# A nanobody against an archaeal HicB-like antitoxin

The target was an archaeal HicB-like antitoxin of toxin-antitoxin system domain-containing protein.

Target sequence: MNIEMENQLSCNVSIITEKIDDKLVYLARCEELGISDFGDTIEEALKHLKTSLNLLIKYDSSKAEPLKKMQPLFTTRLFL

Starting nanobody, numbered sequentially like the target: QVQLVESGGGLVQAGGSLRLSCAASERIFRLGSMGWFRQAPGKEREFVAAIHWSFDITDYADSVKGRFTISRDNNKNTISLQMNSLKPEDTAVYYCAAGPPSENLRRAEEYDHWGQGTQVTVSS

Computed backbone of the complex, before any changes:
């Protein structure tokens, strides 16, 4: 059985909080492409990122290629 | 409250050039997508050009491709529209618009904030 799920698009997203002009914003970054977007909430940042990625892929379809694999990214903090 | 202020309109002869600017009261990343629309008397508002806040994805109405260039300056919170080879058909009030990121930059409905407009008149 050789069912391939390769054409589903997804990305690993990291989210951080930034203070810009004395306002708190959430930055969501697509790790595979290094593309980021912002929101006043995590949900909004993710929505904006998804929309920006779809726009980017519409204008440059080669950007979809790194997003075809569903390989998870794991992160942690290492104390020095 | 987001405020958008257009400048640079005026009267110019056909074949001439103008540069419009739009200053935003908020950082462009909060505005997402920005663009220019225009409306001639008795006509519906039409898309002219648009740009994403962070990368060089632009879209242009077919009637202005090759003549108009949109650009952004994220540090000054401005976008600009360089209009070359102007034609009488370009006569209109030009509006700056801003909204969240959008998959269709041409749709006016995607833009939440609008300027007051600046008149561009192109004489024969």
């Amino acid at each position: 059985m050789n069912i391939e799920m390769e054409n589903q698009l997804s990305c690993n997203v990291s989210i951080i909080t930034e203070k810009i002009d004395d306002k708190l914003v959430y930055l969501a970054r697509c790790e595979e492409l290094g593309i980021s977007d912002f929101g006043d909430t995590i949900e909004e940042a993710l929505k904006h990122l998804k929309t920006s990625l779809n726009l980017l892929i519409k204008y440059d379809s080669s950007k979809a290629e790194p997003l075809k694999k569903m390989q998870p990214l794991f992160t942690t903090r290492l104390f020095l | 409250q987001v405020q958008l202020v257009e400048s640079g309109g005026g009267l110019v002869q056909a074949g001439g050039s103008l540069r419009l600017s739009c200053a935003a009261s908020e950082r462009i990343f909060r505005l997402g997508s920005m663009g220019w629309f225009r409306q001639a008397p008795g006509k519906e508002r039409e898309f002219v050009a648009a740009i994403h806040w962070s990368f060089d994805i632009t879209d242009y109405a077919d009637s202005v491709k090759g003549r108009f260039t949109i650009s952004r300056d994220n540090n000054k919170n401005t976008i600009s529209l360089q209009m070359n080879s102007l034609k009488p058909e370009d006569t209109a009030v030009y509006y700056c618009a801003a909204g969240p990121p959008s998959e269709n930059l041409r749709r006016a409905e995607e833009y939440d904030h609008w300027g007051q407009g600046t008149q561009v008149t192109v004489s024969s």

All structures and binding effects described here were computed, and none has been tested by experiment.

## CDR1 and CDR3 at the strands and helices

In the first round, the predicted consequence of Arg30His in CDR1 was weaker binding. Arg30 had formed a salt bridge with target Asp40, despite lying near the like-charged Lys23. The shorter, largely neutral histidine held no lasting contact, and the starting design remained the incumbent.

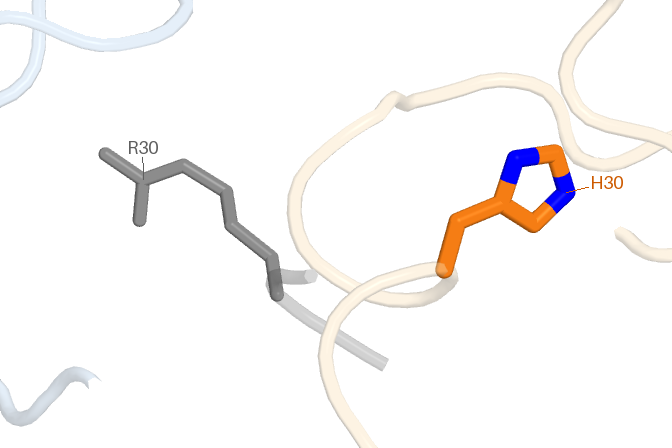
Arg30His, with the old binder overlaid on the new pose, the old side chain gray and the new one orange; target residues, blue in close-ups, are too distant to appear here. The close-ups each come from a single predicted structure, whose polar contacts are dashed; the text counts only contacts that most of the models share.

Glu103Gln in CDR3 was computed to be unfavorable. Glutamine still lay against target Asn54 and kept a backbone hydrogen bond with target Lys58, but the hydrogen bond to Asn54 disappeared. The neutral amide may have been a poorer acceptor than the carboxylate.

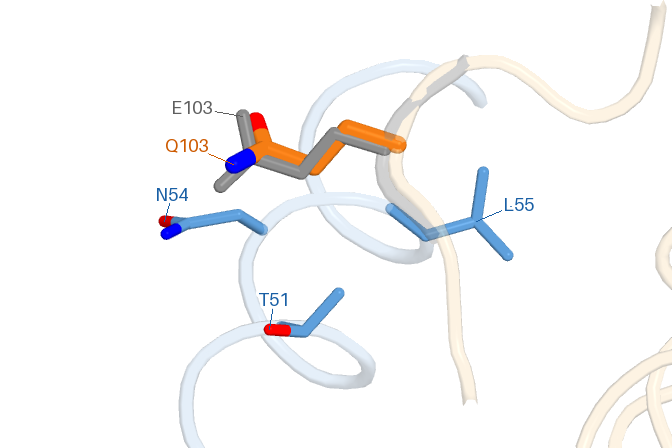
Glu103Gln with target Thr51, Asn54 and Leu55.

Pro101Lys appeared detrimental to predicted binding. The proline ring had rested against His48 and Thr51 on a target helix, whereas lysine made only a backbone hydrogen bond with Thr51. Binder His52 and Glu103 also lost hydrogen bonds to target Ser52 and Asn54, respectively. New packing elsewhere apparently did not make up for the compact ring.

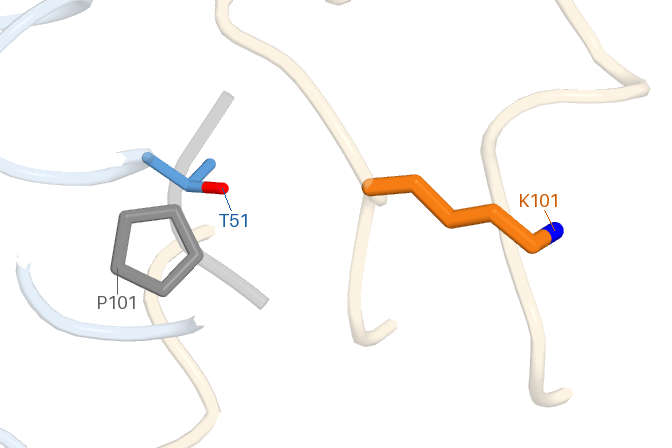
Pro101Lys with target Thr51, the old binder overlaid on the new pose.

## CDR2 and the neighboring CDR3 loop

Trp53Arg, Phe55Leu and Ser102Thr together weakened modeled binding. Trp53 had hydrogen-bonded to target Asp37 and leaned on Phe38, while arginine merely grazed Ser36. Leucine retained the phenylalanine's contacts with target Ile35, Ser52 and Leu56, and threonine, like serine, only brushed target Thr51 and Leu55. Losing the indole was a plausible cause, but no mutation was isolated.

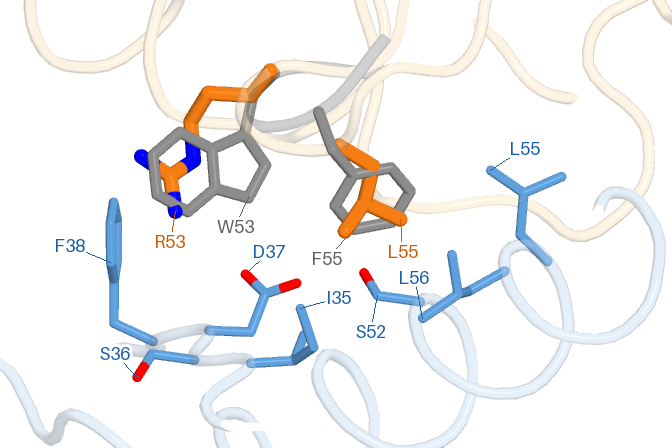
Phe55Leu and Trp53Arg with target Ile35, Ser36, Asp37, Phe38, Ser52, Leu55 and Leu56.

Ser102Tyr alone was predicted to be strongly unfavorable. Serine had sat at the edge of target Thr51 and Leu55. With tyrosine, the complex could not be placed reliably, so its contacts were uncertain, although the ring may have been too large for the site.

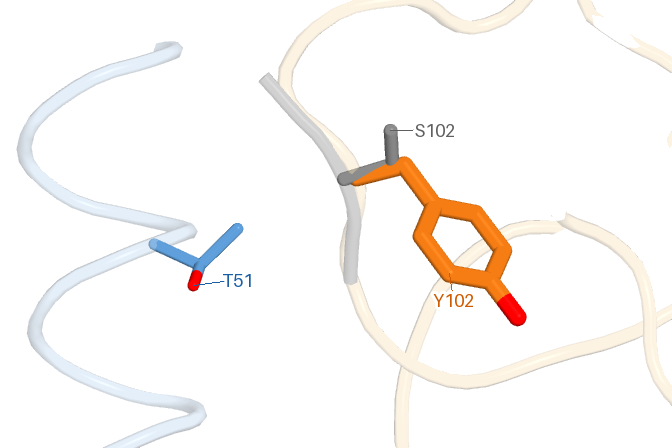
Ser102Tyr with target Thr51.

Phe55Val appeared beneficial to modeled binding and gave a new incumbent. Valine covered the same target residues as phenylalanine, Ile35, Ser52 and Leu56, while the adjacent binder Ser54 gained hydrogen bonds to target Asp37 and Ser52. The smaller hydrophobic side chain probably let CDR2 settle where that hydroxyl could reach its partners.

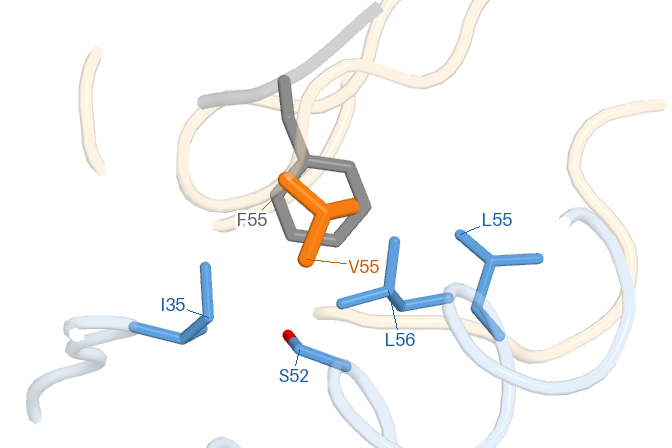
Phe55Val with target Ile35, Ser52, Leu55 and Leu56.

## CDR1 and CDR2 along the target's strands

Arg30His, now on the Val55 background, greatly weakened predicted binding. In this incumbent, Arg30 paired with target Glu18 and lay against Ile20. Histidine kept only a glancing contact with Ile20. Binder Glu26 also left that residue, and binder Arg27 lost target Phe38 and Asp40. Both backgrounds suggested that position 30 needed a long, positive side chain to reach an acidic partner.

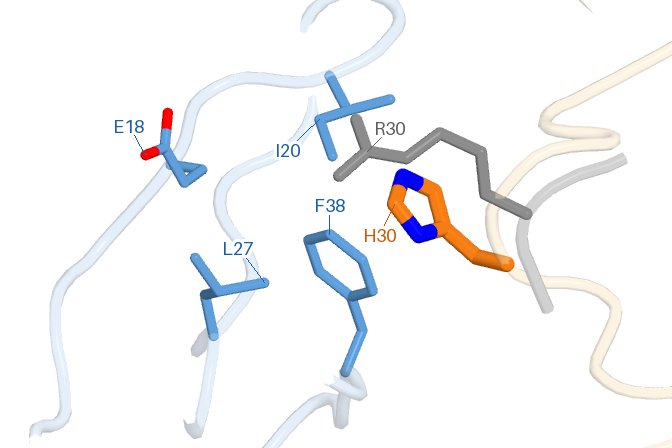
Arg30His with target Glu18, Ile20, Leu27 and Phe38.

Ser54Arg was computed to be highly unfavorable. Arginine formed a salt bridge with target Asp37 and pressed against Asp37 and Phe38, but gave up serine's hydrogen bonds to Asp37 and Ser52. Binder Arg27 lost target Asp21 and Phe38, and binder Pro100 lost target His48. The added bulk seemed to unseat other loops despite the complementary charge.

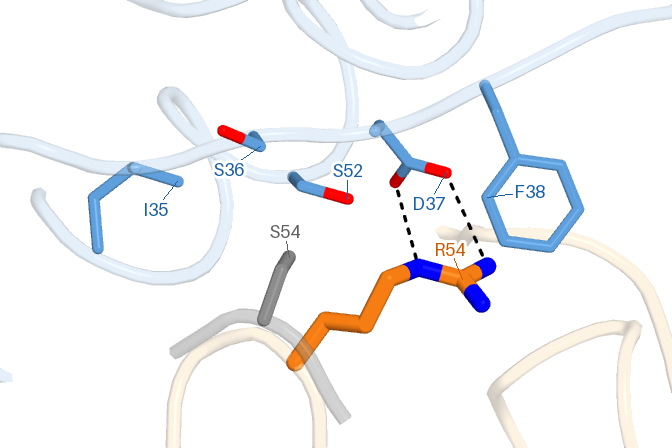
Ser54Arg with target Ile35, Ser36, Asp37, Phe38 and Ser52.

## CDR3 beside target Thr51 and Leu55

Ser102Pro appeared beneficial to predicted binding and was carried into the incumbent. Proline touched target Thr51 and Leu55 as lightly as serine had, and binder Glu103 actually lost its hold on target Asn54. The contacts did not explain the gain. Following Pro100 and Pro101, another proline may have stiffened the loop in a suitable shape.

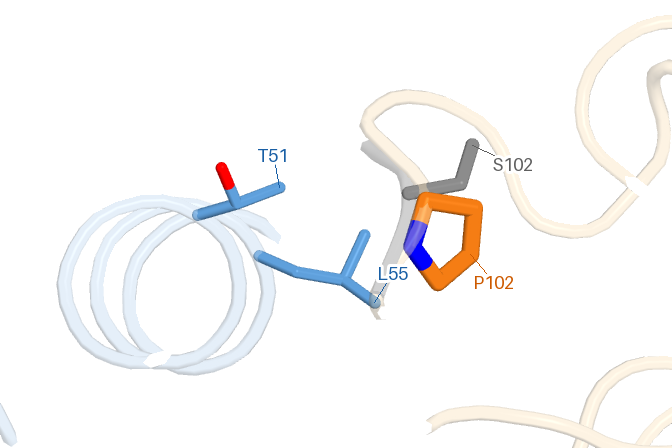
Ser102Pro with target Thr51 and Leu55.

The modeled consequence of Pro102Ile was much weaker binding. Isoleucine also only skimmed target Thr51 and Leu55. Binder His52 gained packing against target Ser52, but binder Ile57 lost target Leu55 and Leu56. A branched side chain without proline's backbone restraint may have shifted the fit against the helix.

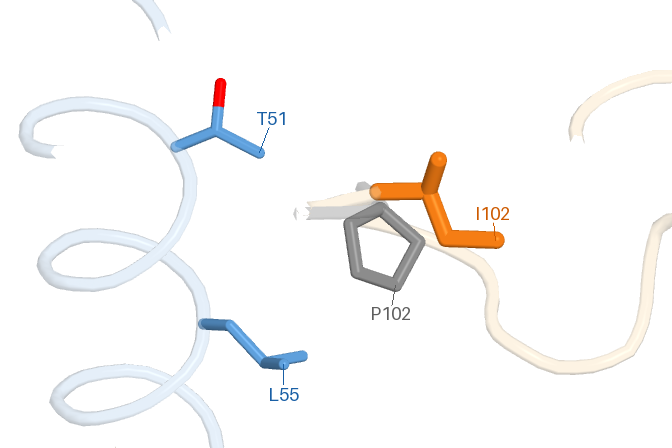
Pro102Ile with target Thr51 and Leu55.

Pro102Ala was unfavorable in the prediction. Its own contacts stayed marginal, while binder Glu103 regained the hydrogen bond to target Asn54 and formed a salt bridge with Lys58. Meanwhile, binder Leu31 left target Phe38, and binder Asp59 lost its hydrogen bond to target Tyr59. Small size alone thus seemed insufficient, again pointing to proline's effect on the backbone.

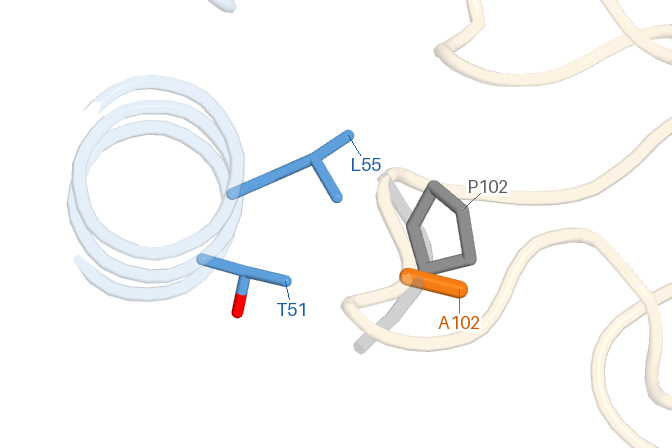
Pro102Ala with target Thr51 and Leu55.

## CDR1 and the rim of the interface

Glu26Leu, Arg30Lys and Leu31Ile together appeared detrimental to modeled binding. Leu26 lost glutamate's contact with target Ile20, and Ile31 lost leucine's contact with target Phe38. Lys30 paired with target Asp40 instead of Glu18, while binder Arg27 moved from Asp40 to a salt bridge with Asp21. Binder Phe29 took up Ile20 and Phe38. The loop's contacts had been rearranged, and no single mutation could be blamed.

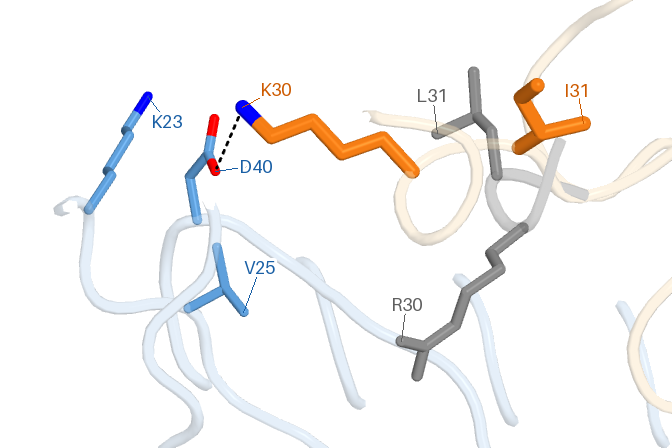
Arg30Lys and Leu31Ile with target Lys23, Val25 and Asp40, the old binder overlaid on the new pose.

Ser33Ala, Asp59Glu and Arg107Leu jointly strengthened predicted binding, and all three entered the incumbent. Glu59 hydrogen-bonded to and lay against target Tyr59, just as aspartate had. Positions 33 and 107 had no persistent target contact before or after, and binder Ile57 lost target Leu56. These contacts neither explained the improvement nor identified which mutation produced it.

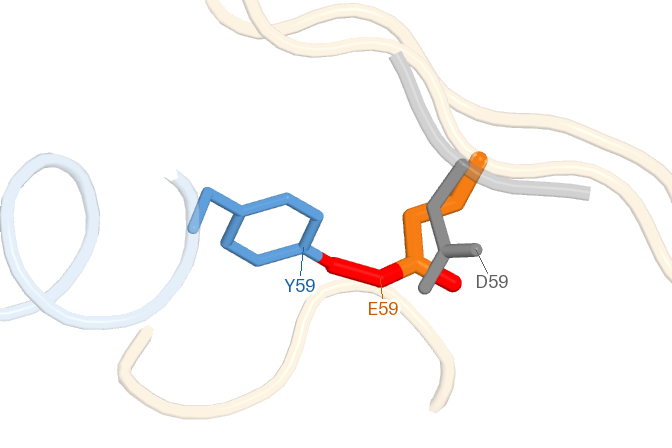
Asp59Glu with target Tyr59.

Arg27Leu was computed to be strongly unfavorable. Arginine had combined a salt bridge to target Asp40, packing against Phe38 and a backbone hydrogen bond with Asp21. Leucine touched only target Ile20, which binder Glu26 no longer contacted. Although Glu26 moved clear of like charges and other residues gained packing, a purely hydrophobic side chain apparently could not anchor CDR1 across this mixed acidic and aromatic surface.

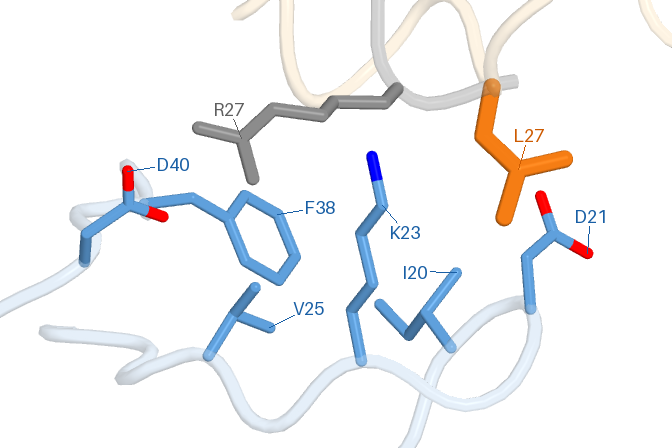
Arg27Leu with target Ile20, Asp21, Lys23, Val25, Phe38 and Asp40.

## Around target His48, Asp37 and Phe38

Pro100His appeared highly detrimental to predicted binding. Histidine preserved proline's packing against target His48 and added a hydrogen bond to it. However, binder Ser54 and Val55 both lost contact with target Ser52. The larger residue, or the less restrained backbone, may have disturbed the seating of CDR2.

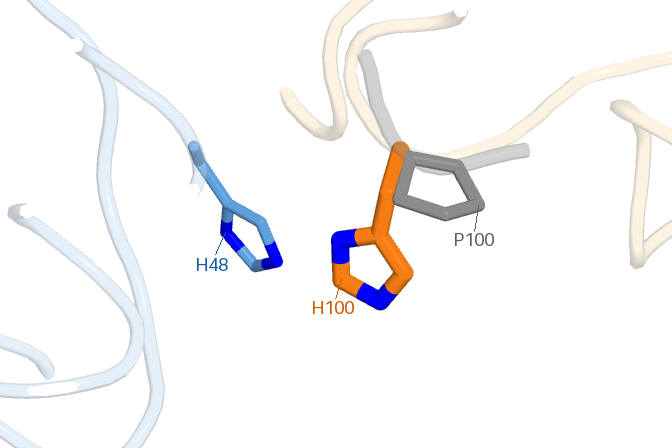
Pro100His with target His48.

The expected consequence of Ser54Ile was a large loss of binding. Isoleucine lay against target Asp37 but had no hydroxyl for hydrogen bonding to Asp37 or Ser52. As with Ser54Arg, binder Arg27 lost target Asp21 and Phe38. The similar result for charged and hydrophobic replacements suggested a tight site suited to a small polar residue.

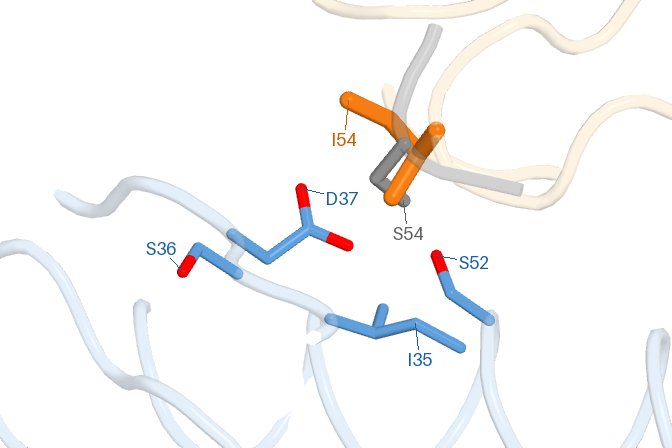
Ser54Ile with target Ile35, Ser36, Asp37 and Ser52.

Leu31Arg had essentially no predicted effect, and the incumbent was kept. Leucine had rested on target Phe38, whereas arginine made only fleeting contact with Asp37 and Phe38. Binder Glu26 no longer lay near the like-charged target Glu18, which may have offset the lost packing.

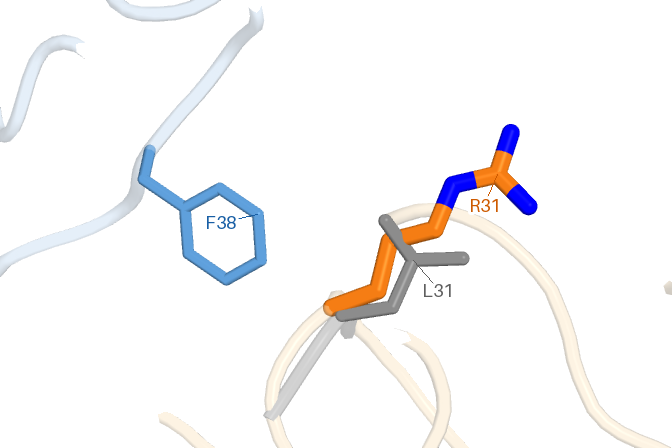
Leu31Arg with target Phe38.

## The interface as a whole

The best design combined Ser33Ala, Phe55Val, Asp59Glu, Ser102Pro and Arg107Leu. It was predicted to bind far better than the starting nanobody, and its interface was modeled with confidence.

Final sequence: QVQLVESGGGLVQAGGSLRLSCAASERIFRLGAMGWFRQAPGKEREFVAAIHWSVDITEYADSVKGRFTISRDNNKNTISLQMNSLKPEDTAVYYCAAGPPPENLRLAEEYDHWGQGTQVTVSS

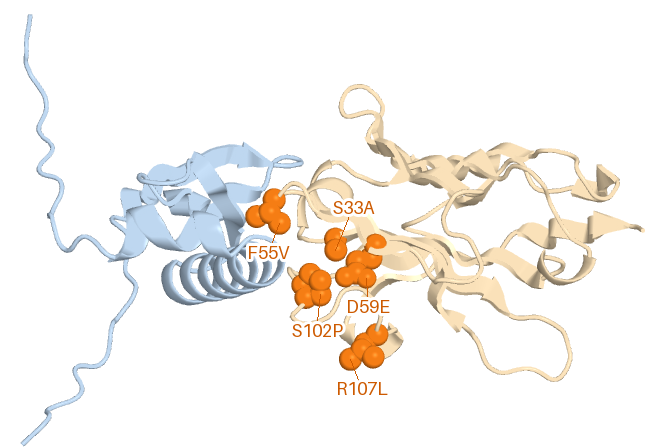
The final complex, with the target pale blue, the binder pale orange and the side chains that differ from the start as orange spheres.

Along the target's strands and adjoining loops, the predictions favored long, positive side chains in CDR1. Arg27 reached target Asp40 and Phe38, and Arg30 reached Glu18 and Ile20. Binder position 31 was more tolerant, accepting leucine or arginine.

In CDR2, they favored a small hydroxyl at position 54, between target Asp37 and Ser52, beside a compact hydrophobic valine at 55 against target Ile35, Ser52 and Leu56. Binder His52 hydrogen-bonded to target Ser52, and binder Ile57 and Leu105 covered target Leu55. An acidic residue at binder position 59 engaged target Tyr59, although these last four positions were never varied alone.

In CDR3, the predictions favored prolines at 100 and 101 against target His48 and Thr51, with another at 102 that probably shaped the loop. They disfavored bulk at binder positions 54 and 100 to 102, and removal of the positive charge at 27 or 30. A new hydrogen bond or salt bridge was generally a poor trade when it came with lost contacts in the neighboring loops.